Nanobody design against a cellobiose-specific IIA component

A tryptophan stands out on the helical face of this target, the PTS system cellobiose-specific IIA component from Chloroflexota, with two acidic residues following on successive turns of its helix.

Target: MTDFNEWEQTLFQLILHAGSARSFAKEAAEYAENYQWEDAEKSLQQANDEQTQAHKINTSIITKAARGEDVPFSVLLVHSLDLLMLAWAEIDNTEQVIRMNKRIETLEKEVAKCQNQQSKK

Starting nanobody: QVQLVETGGGLVQTGGSLRLSCKASGRTSSIYFMGWFRQAPGKERDFVAKINLNTDFLTYADSVKGRFTISRDNASNMVYLLMNNLKPEDTAVYYCAASLSWDPRLRSPEDADYWGQGTQVTVSS

In silico complex, binder last:
Amino acid sequence: MTDFNEWEQTLFQLILHAGSARSFAKEAAEYAENYQWEDAEKSLQQANDEQTQAHKINTSIITKAARGEDVPFSVLLVHSLDLLMLAWAEIDNTEQVIRMNKRIETLEKEVAKCQNQQSKK
Amino acid sequence: QVQLVETGGGLVQTGGSLRLSCKASGRTSSIYFMGWFRQAPGKERDFVAKINLNTDFLTYADSVKGRFTISRDNASNMVYLLMNNLKPEDTAVYYCAASLSWDPRLRSPEDADYWGQGTQVTVSS
Repeated sequence: MTDFNEWEQTLFQLILHAGSARSFAKEAAEYAENYQWEDAEKSLQQANDEQTQAHKINTSIITKAARGEDVPFSVLLVHSLDLLMLAWAEIDNTEQVIRMNKRIETLEKEVAKCQNQQSKK
Repeated sequence: QVQLVETGGGLVQTGGSLRLSCKASGRTSSIYFMGWFRQAPGKERDFVAKINLNTDFLTYADSVKGRFTISRDNASNMVYLLMNNLKPEDTAVYYCAASLSWDPRLRSPEDADYWGQGTQVTVSS
């Protein structure tokens, strides 16, 4: 017999870790927008660590299904899987935000150089 | 269903450079991450560098940051590791790795779905 309370606890843990991963990814993007690269890297690492924990839980669910064990369908399951997918997408988006802001910072420095050279002429 | 073949290893003097290449073949459209790991004698396989093929985001181990550069060529399904300013402690077998999954994000050897056979890099004093 599946312990329904234990099943709900598993889904809540998945939700917790996926939600934390999203929060850290958002934090990393905010640091990147302010050119705070060390802080962005730390927050991105924390996002990846939380995503790893969510992945382990999702893998255990998939393993149970592969064994033919009953994996109950519920709104809570759908919600937990939605948050997992959002965490993945948000980490990838944050990586792009970091890349773009590094390029923006470089370009802003080059523009400042050009303005200085023009004022010296 | 993915095959990875490394080339470019060899013997080089301290301070020298090498470029490793990894050719991916087979069902390569499903690869999410590619990267490099290395294994020194008597040690575990350690992360070196990776590229997220969806975002082009590059990640490096601290010990190689500033000296190694990972890059890719989509047209040829090649990933490269340019190793500059080589040190004796860089001596290892270098392995190309690929992950088909967006999660885990190829941070540890157990995250890899496919490995190359490895190529020896030896840095002499």

All structures and binding changes here are predicted, not measured. Numbering is sequential along each chain, not an antibody scheme.

At the start, the nanobody's Tyr32 (CDR1) and Trp102 (CDR3) lie against that tryptophan, target Trp88, while its Asn52 (CDR2) and Arg105 (CDR3) engage the acidic pair, target Asp92 and Glu95. Each step alters the nanobody and is compared with the baseline, the best design so far. Only improvements carry forward.

The first step is D103L+P104S, at two CDR3 residues that rest on target His55, the aspartate also hydrogen bonding to it. Computed binding goes up, and this becomes the baseline. Leu103 reaches target Leu84 and Met85, and the backbones of Leu103 and Ser104 hydrogen bond to target Gln51 and Trp88, respectively. Covering the hydrophobic patch may help, as may freeing the loop from proline.

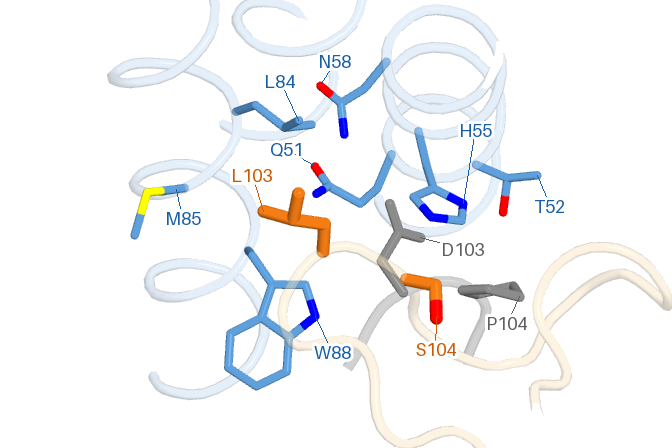
D103L+P104S near target His55, Leu84, Met85 and Trp88, with old side chains gray, new ones orange and target residues blue. Each close-up shows one of several predicted models, with close polar atoms joined by dashes; the text goes by what most predictions agree on, which may be fewer bonds.

L103V+S104Y revisits both positions, with their contacts to target Gln51, His55, Leu84, Met85 and Trp88. Predicted affinity falls sharply. No reliable pose emerges, so explanations are only inferences: valine may fall short of the patch, or tyrosine may crowd the loop.

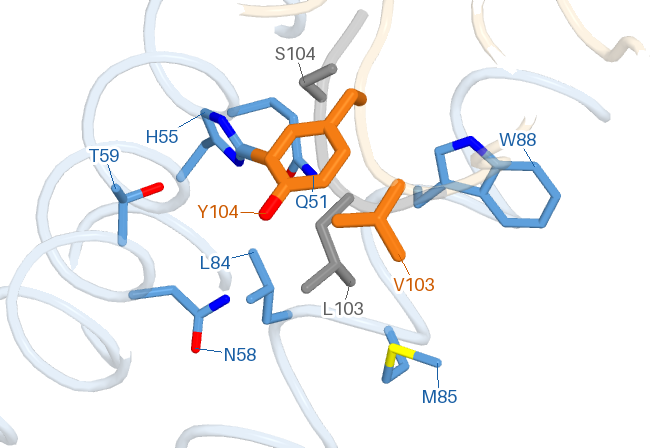
L103V+S104Y beside target His55, Leu84 and Met85.

In CDR2, N52Y+D56Q replaces the asparagine bonded to the acidic pair and an aspartate that grazes target Arg99. Computed binding goes far down. Tyrosine probably cannot fit where the small amide makes its hydrogen bonds.

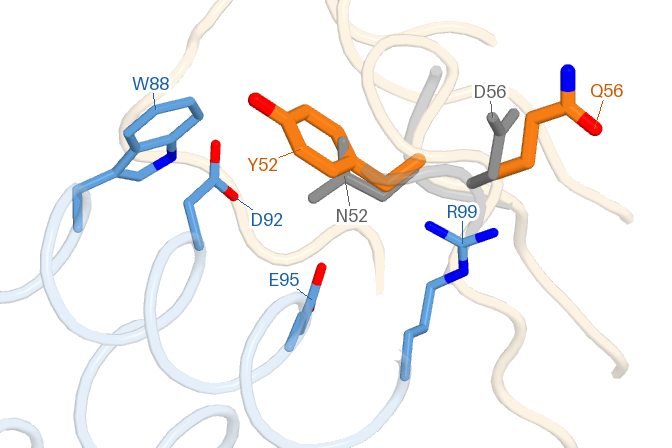
N52Y+D56Q on the baseline pose, near target Asp92, Glu95 and Arg99.

Y32H+F57Q exchanges two aromatics, Tyr32 on target Trp88 and CDR2's Phe57 on target Leu44, Glu95, Ile98 and Arg99. The result is a large fall in predicted affinity. Glutamine is likely a poor partner for the leucine and isoleucine.

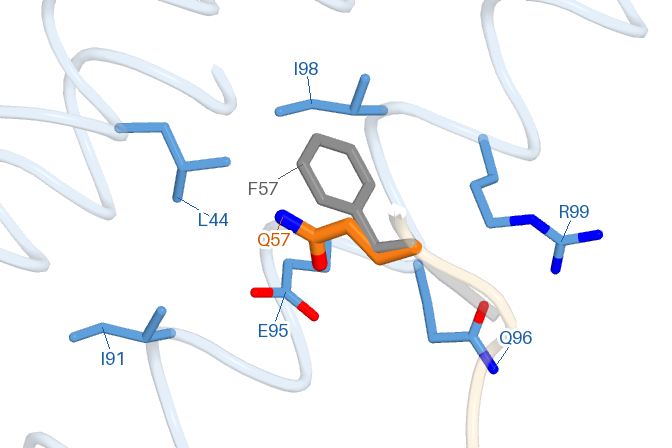
F57Q on the baseline pose, facing target Leu44 and Ile98.

Next comes S104R+R107P in CDR3. Ser104 touches target His55 and Trp88, while Arg107 lies along target Gln45 and forms a salt bridge with target Asp49. Computed binding drops steeply. Proline cannot keep that bridge, and arginine may be too large at 104.

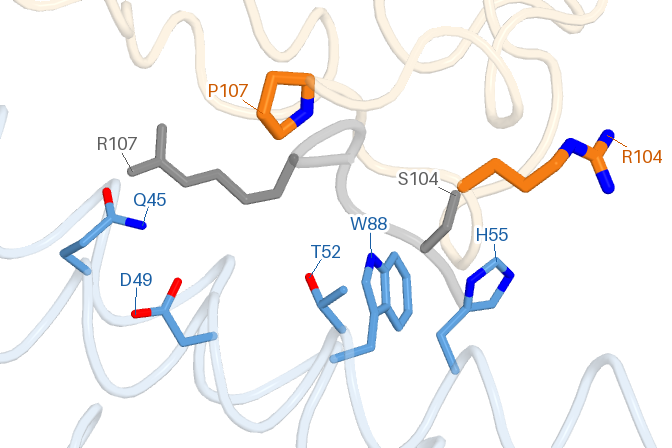
S104R+R107P with target Gln45, Asp49, His55 and Trp88.

Y32W+L103N alters the tyrosine on target Trp88 and the leucine on target Leu84 and Met85. Predicted affinity falls a long way. A polar amide would suit the hydrophobic patch poorly, though the larger ring at 32 could also contribute.

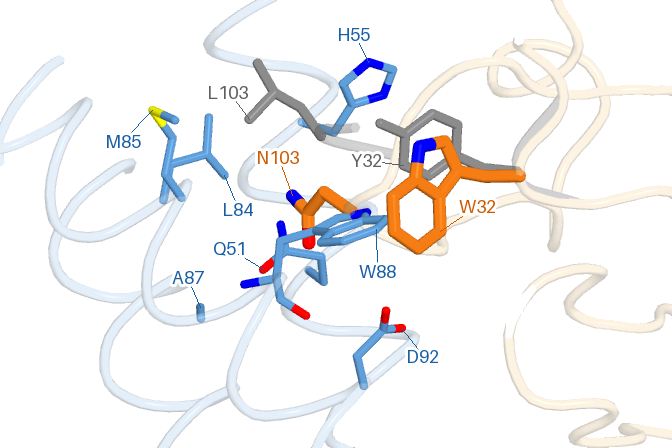
Y32W+L103N on the baseline pose, near target Leu84, Met85 and Trp88.

N54H+T55P changes Asn54, hydrogen bonded to target Asp92, and Thr55, which nestles against target Asp92, Glu95 and Gln96, bonding to Glu95 and, through its backbone, to target Arg99. Computed binding goes down heavily. Proline lacks both the hydroxyl and a backbone NH, and may distort this CDR2 turn.

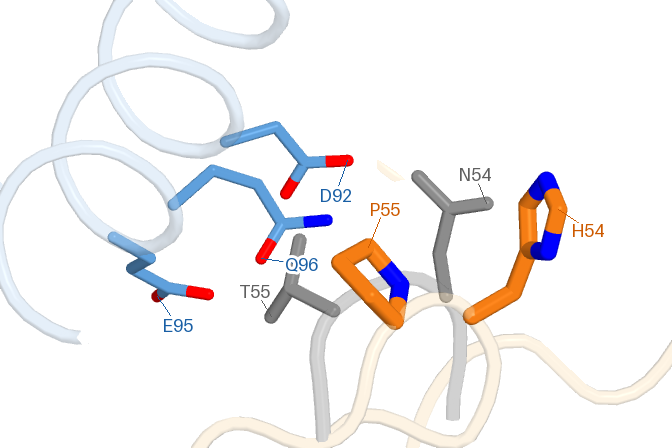
N54H+T55P on the baseline pose, beside target Asp92, Glu95 and Gln96.

S104G+R105S takes the serine beside target His55 together with Arg105, which bridges to both acids and contacts target Asn48, Gln51, Trp88 and Ile91. Computed binding ends far below the baseline. Serine has neither arginine's charge nor its length, the likeliest cause, although glycine may also loosen the loop.

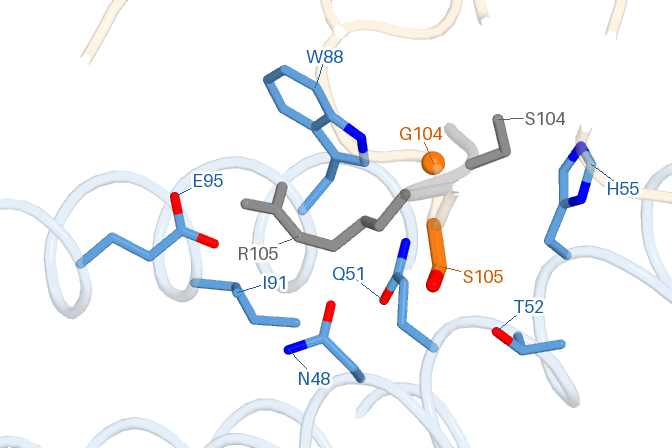
S104G+R105S on the baseline pose, near target His55, Trp88, Ile91 and Glu95.

T55V+E110D replaces the threonine bonded to target Glu95 and a CDR3 glutamate that pairs with target Lys56. Predicted affinity falls steeply. Valine keeps threonine's shape without its hydroxyl, and aspartate keeps the charge with less reach, so either polar contact could be lost.

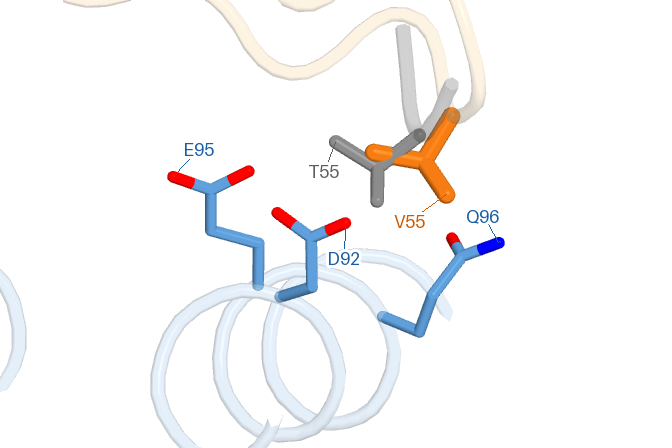
T55V on the baseline pose, against target Asp92, Glu95 and Gln96.

N52H+S104L returns to the asparagine on the acidic pair and the serine on target His55 and Trp88. Computed binding goes down sharply. Both replacements are larger, and with the earlier substitutions at 52 and 104 this suggests limited room, though neither position is tested alone.

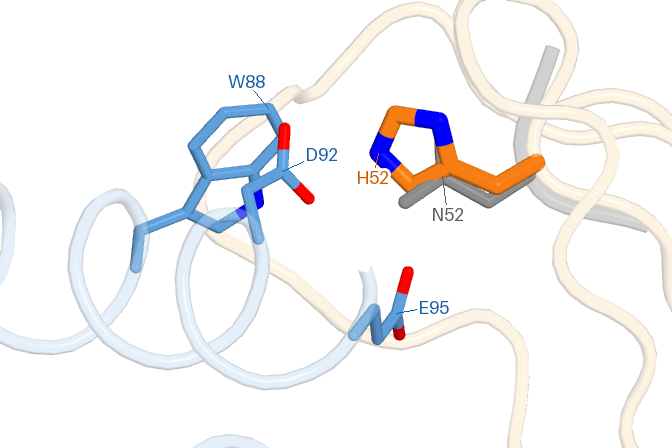
N52H on the baseline pose, near target Trp88, Asp92 and Glu95.

Y32D+W102R puts charges in place of two aromatics at target Trp88, which Tyr32 lies against and Trp102 now hydrogen bonds to through its backbone. Predicted affinity rises, and both substitutions join the baseline. Asp32 still meets the target tryptophan, while Arg102 only brushes it. Elsewhere, Arg107 gains hydrogen bonds to target Thr52 and the backbone of target Asn48. The nanobody also loses bonds from its Lys50 to target Asn48 and from its Asn54 to target Asp92, and Ser104 leaves target His55. The loop may have settled differently, but these mixed changes do not clearly explain the gain.

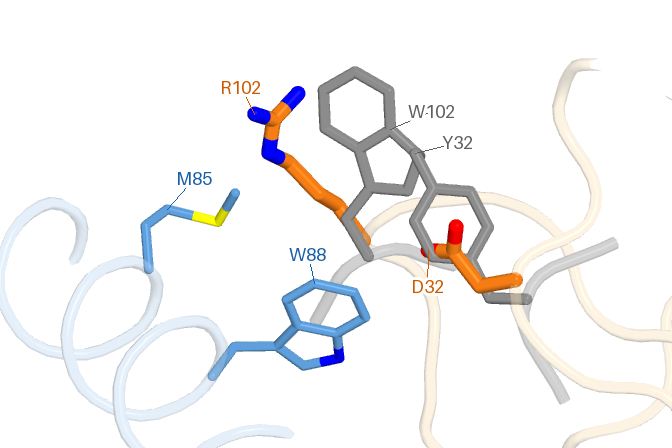
Y32D+W102R beside target Met85 and Trp88.

R102W+R107E restores tryptophan where arginine skims target Trp88 and reverses the charge of Arg107, which holds target Asn48, Asp49 and Thr52. Computed binding goes far down. Earlier baselines accommodate Trp102, albeit alongside Tyr32, so repulsion between Glu107 and target Asp49 is the more plausible cause.

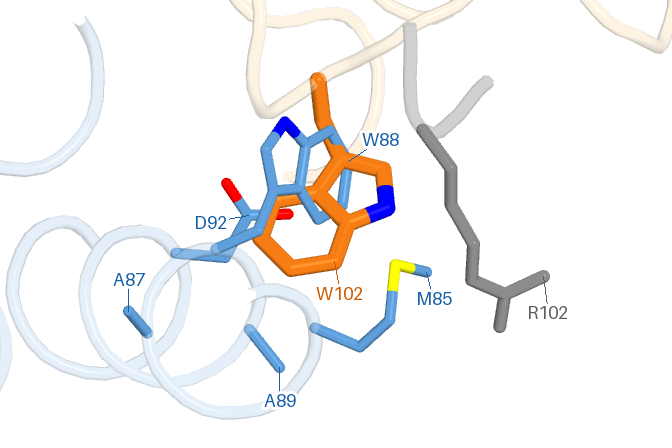
R102W on the baseline pose, near target Met85, Trp88 and Asp92.

Back in CDR2, T55N+F57K changes the threonine bonded to target Glu95 and the ring on target Leu44, Glu95 and Ile98. There is a large fall in predicted affinity. Lysine would bring a charge to partly hydrophobic surroundings, and asparagine may not reproduce threonine's fit.

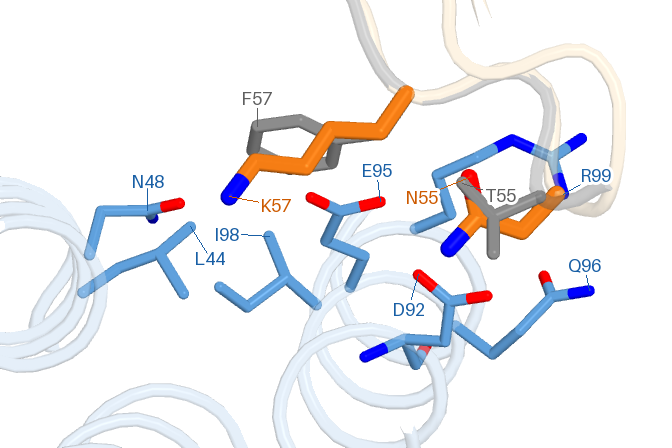
T55N+F57K on the baseline pose, with target Leu44, Glu95 and Ile98.

F57V+R107I puts branched hydrophobic residues in place of that same ring and the arginine paired with target Asp49. Computed binding drops heavily. Isoleucine cannot form the salt bridge, and valine is probably too short to cover target Leu44 and Ile98.

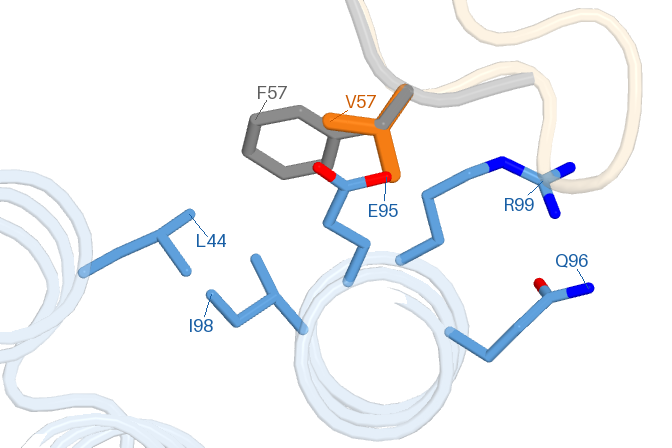
F57V on the baseline pose, facing target Leu44, Glu95 and Ile98.

D32L+F57Y replaces the aspartate on target Trp88 and the phenylalanine on target Leu44, Glu95 and Ile98. Computed binding goes up, giving a new baseline. Leu32 and Tyr57 keep the same partners, so the contacts alone do not show why. Leucine plausibly suits an indole ring better than a carboxylate does, while tyrosine preserves the aromatic ring that the other substitutions at 57 remove.

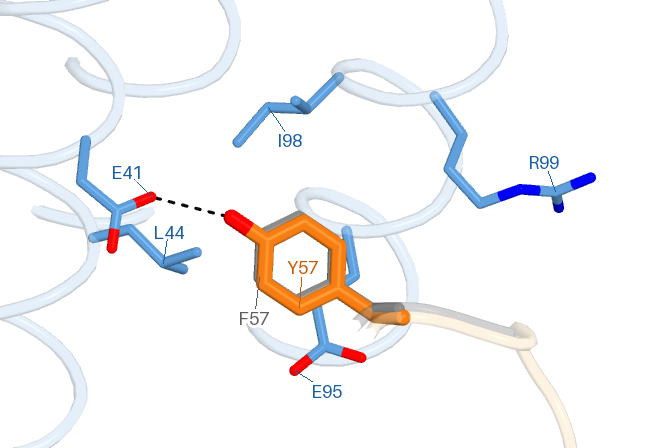
F57Y among target Glu41, Leu44, Glu95 and Ile98.

R105S+R107L exchanges two CDR3 arginines, one bridging to target Asp92 and Glu95, the other to target Asp49. Predicted affinity falls a long way, most likely because three target acids lose their positive partners at once.

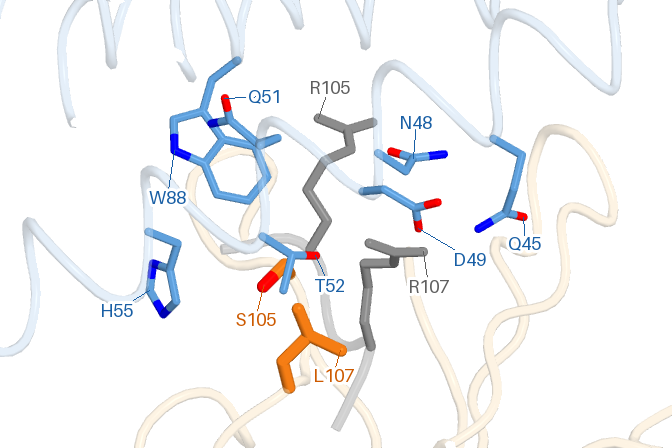
R105S+R107L near target Asn48, Asp49, Thr52 and Trp88.

Y57F+L103R takes the hydroxyl off the ring on target Leu44 and Ile98 and replaces Leu103, which sits on target Leu84 with backbone bonds to target Gln51 and His55. Computed binding goes down steeply. Since Phe57 serves in earlier baselines, suspicion falls mainly on placing arginine against the hydrophobic patch.

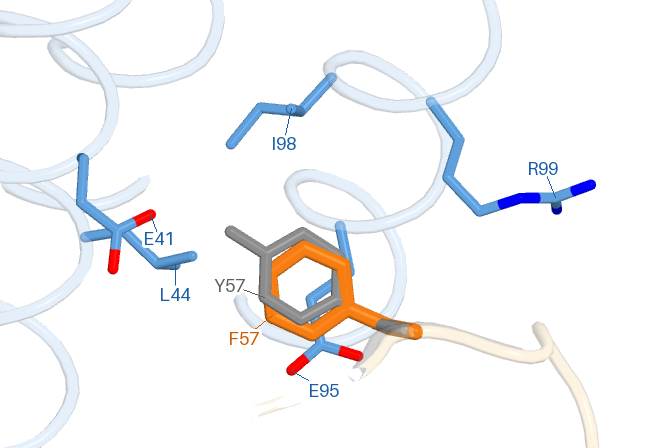
Y57F on the baseline pose, beside target Glu41, Leu44 and Ile98.

F33I+R105F changes a CDR1 phenylalanine at the edge of target Trp88 and the arginine that runs along target Trp88 and Ile91 to the acidic pair. Predicted affinity falls sharply. Phenylalanine offers bulk at 105 but no salt bridges, so, as with serine, the missing charge is a likely reason, though Ile33 may share the blame.

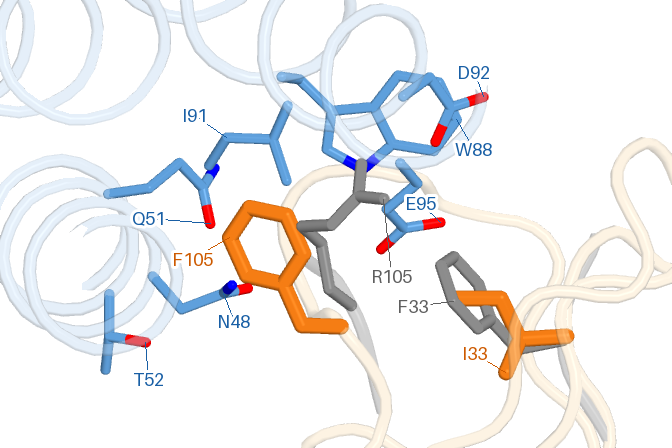
F33I+R105F on the baseline pose, near target Trp88, Ile91, Asp92 and Glu95.

The best design overall is Y32L+F57Y+W102R+D103L+P104S. Its computed binding is far above that of the start, and its interface is predicted with confidence.

Final nanobody: QVQLVETGGGLVQTGGSLRLSCKASGRTSSILFMGWFRQAPGKERDFVAKINLNTDYLTYADSVKGRFTISRDNASNMVYLLMNNLKPEDTAVYYCAASLSRLSRLRSPEDADYWGQGTQVTVSS

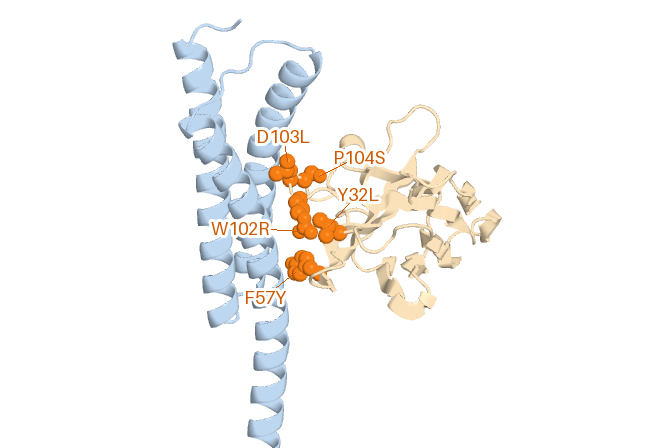
The whole final complex, with the target pale blue, the nanobody pale orange and the side chains that differ from the start as orange spheres.

The predictions favor a binder that meets this target's acids with positive charge and hydrogen bonds. In CDR3, that means Arg105 reaching target Asp92 and Glu95 and Arg107 pairing with target Asp49. In CDR2, it means the compact polar Asn52 and Thr55 at the acidic pair. Around this polar center they favor hydrophobic cover: an aromatic ring at 57 on target Leu44 and Ile98, leucine at 103 on target Leu84, and leucine at 32 on target Trp88, although 32 also accommodates tyrosine and aspartate. A small serine suits 104, and 102 need not be aromatic.

They disfavor removing or reversing the charge at 105 or 107, adding bulk at 52 or 104, replacing Thr55, losing the ring at 57, and putting a shorter, polar or charged side chain in place of Leu103. Because the substitutions all come in pairs, these preferences for single positions remain inferences.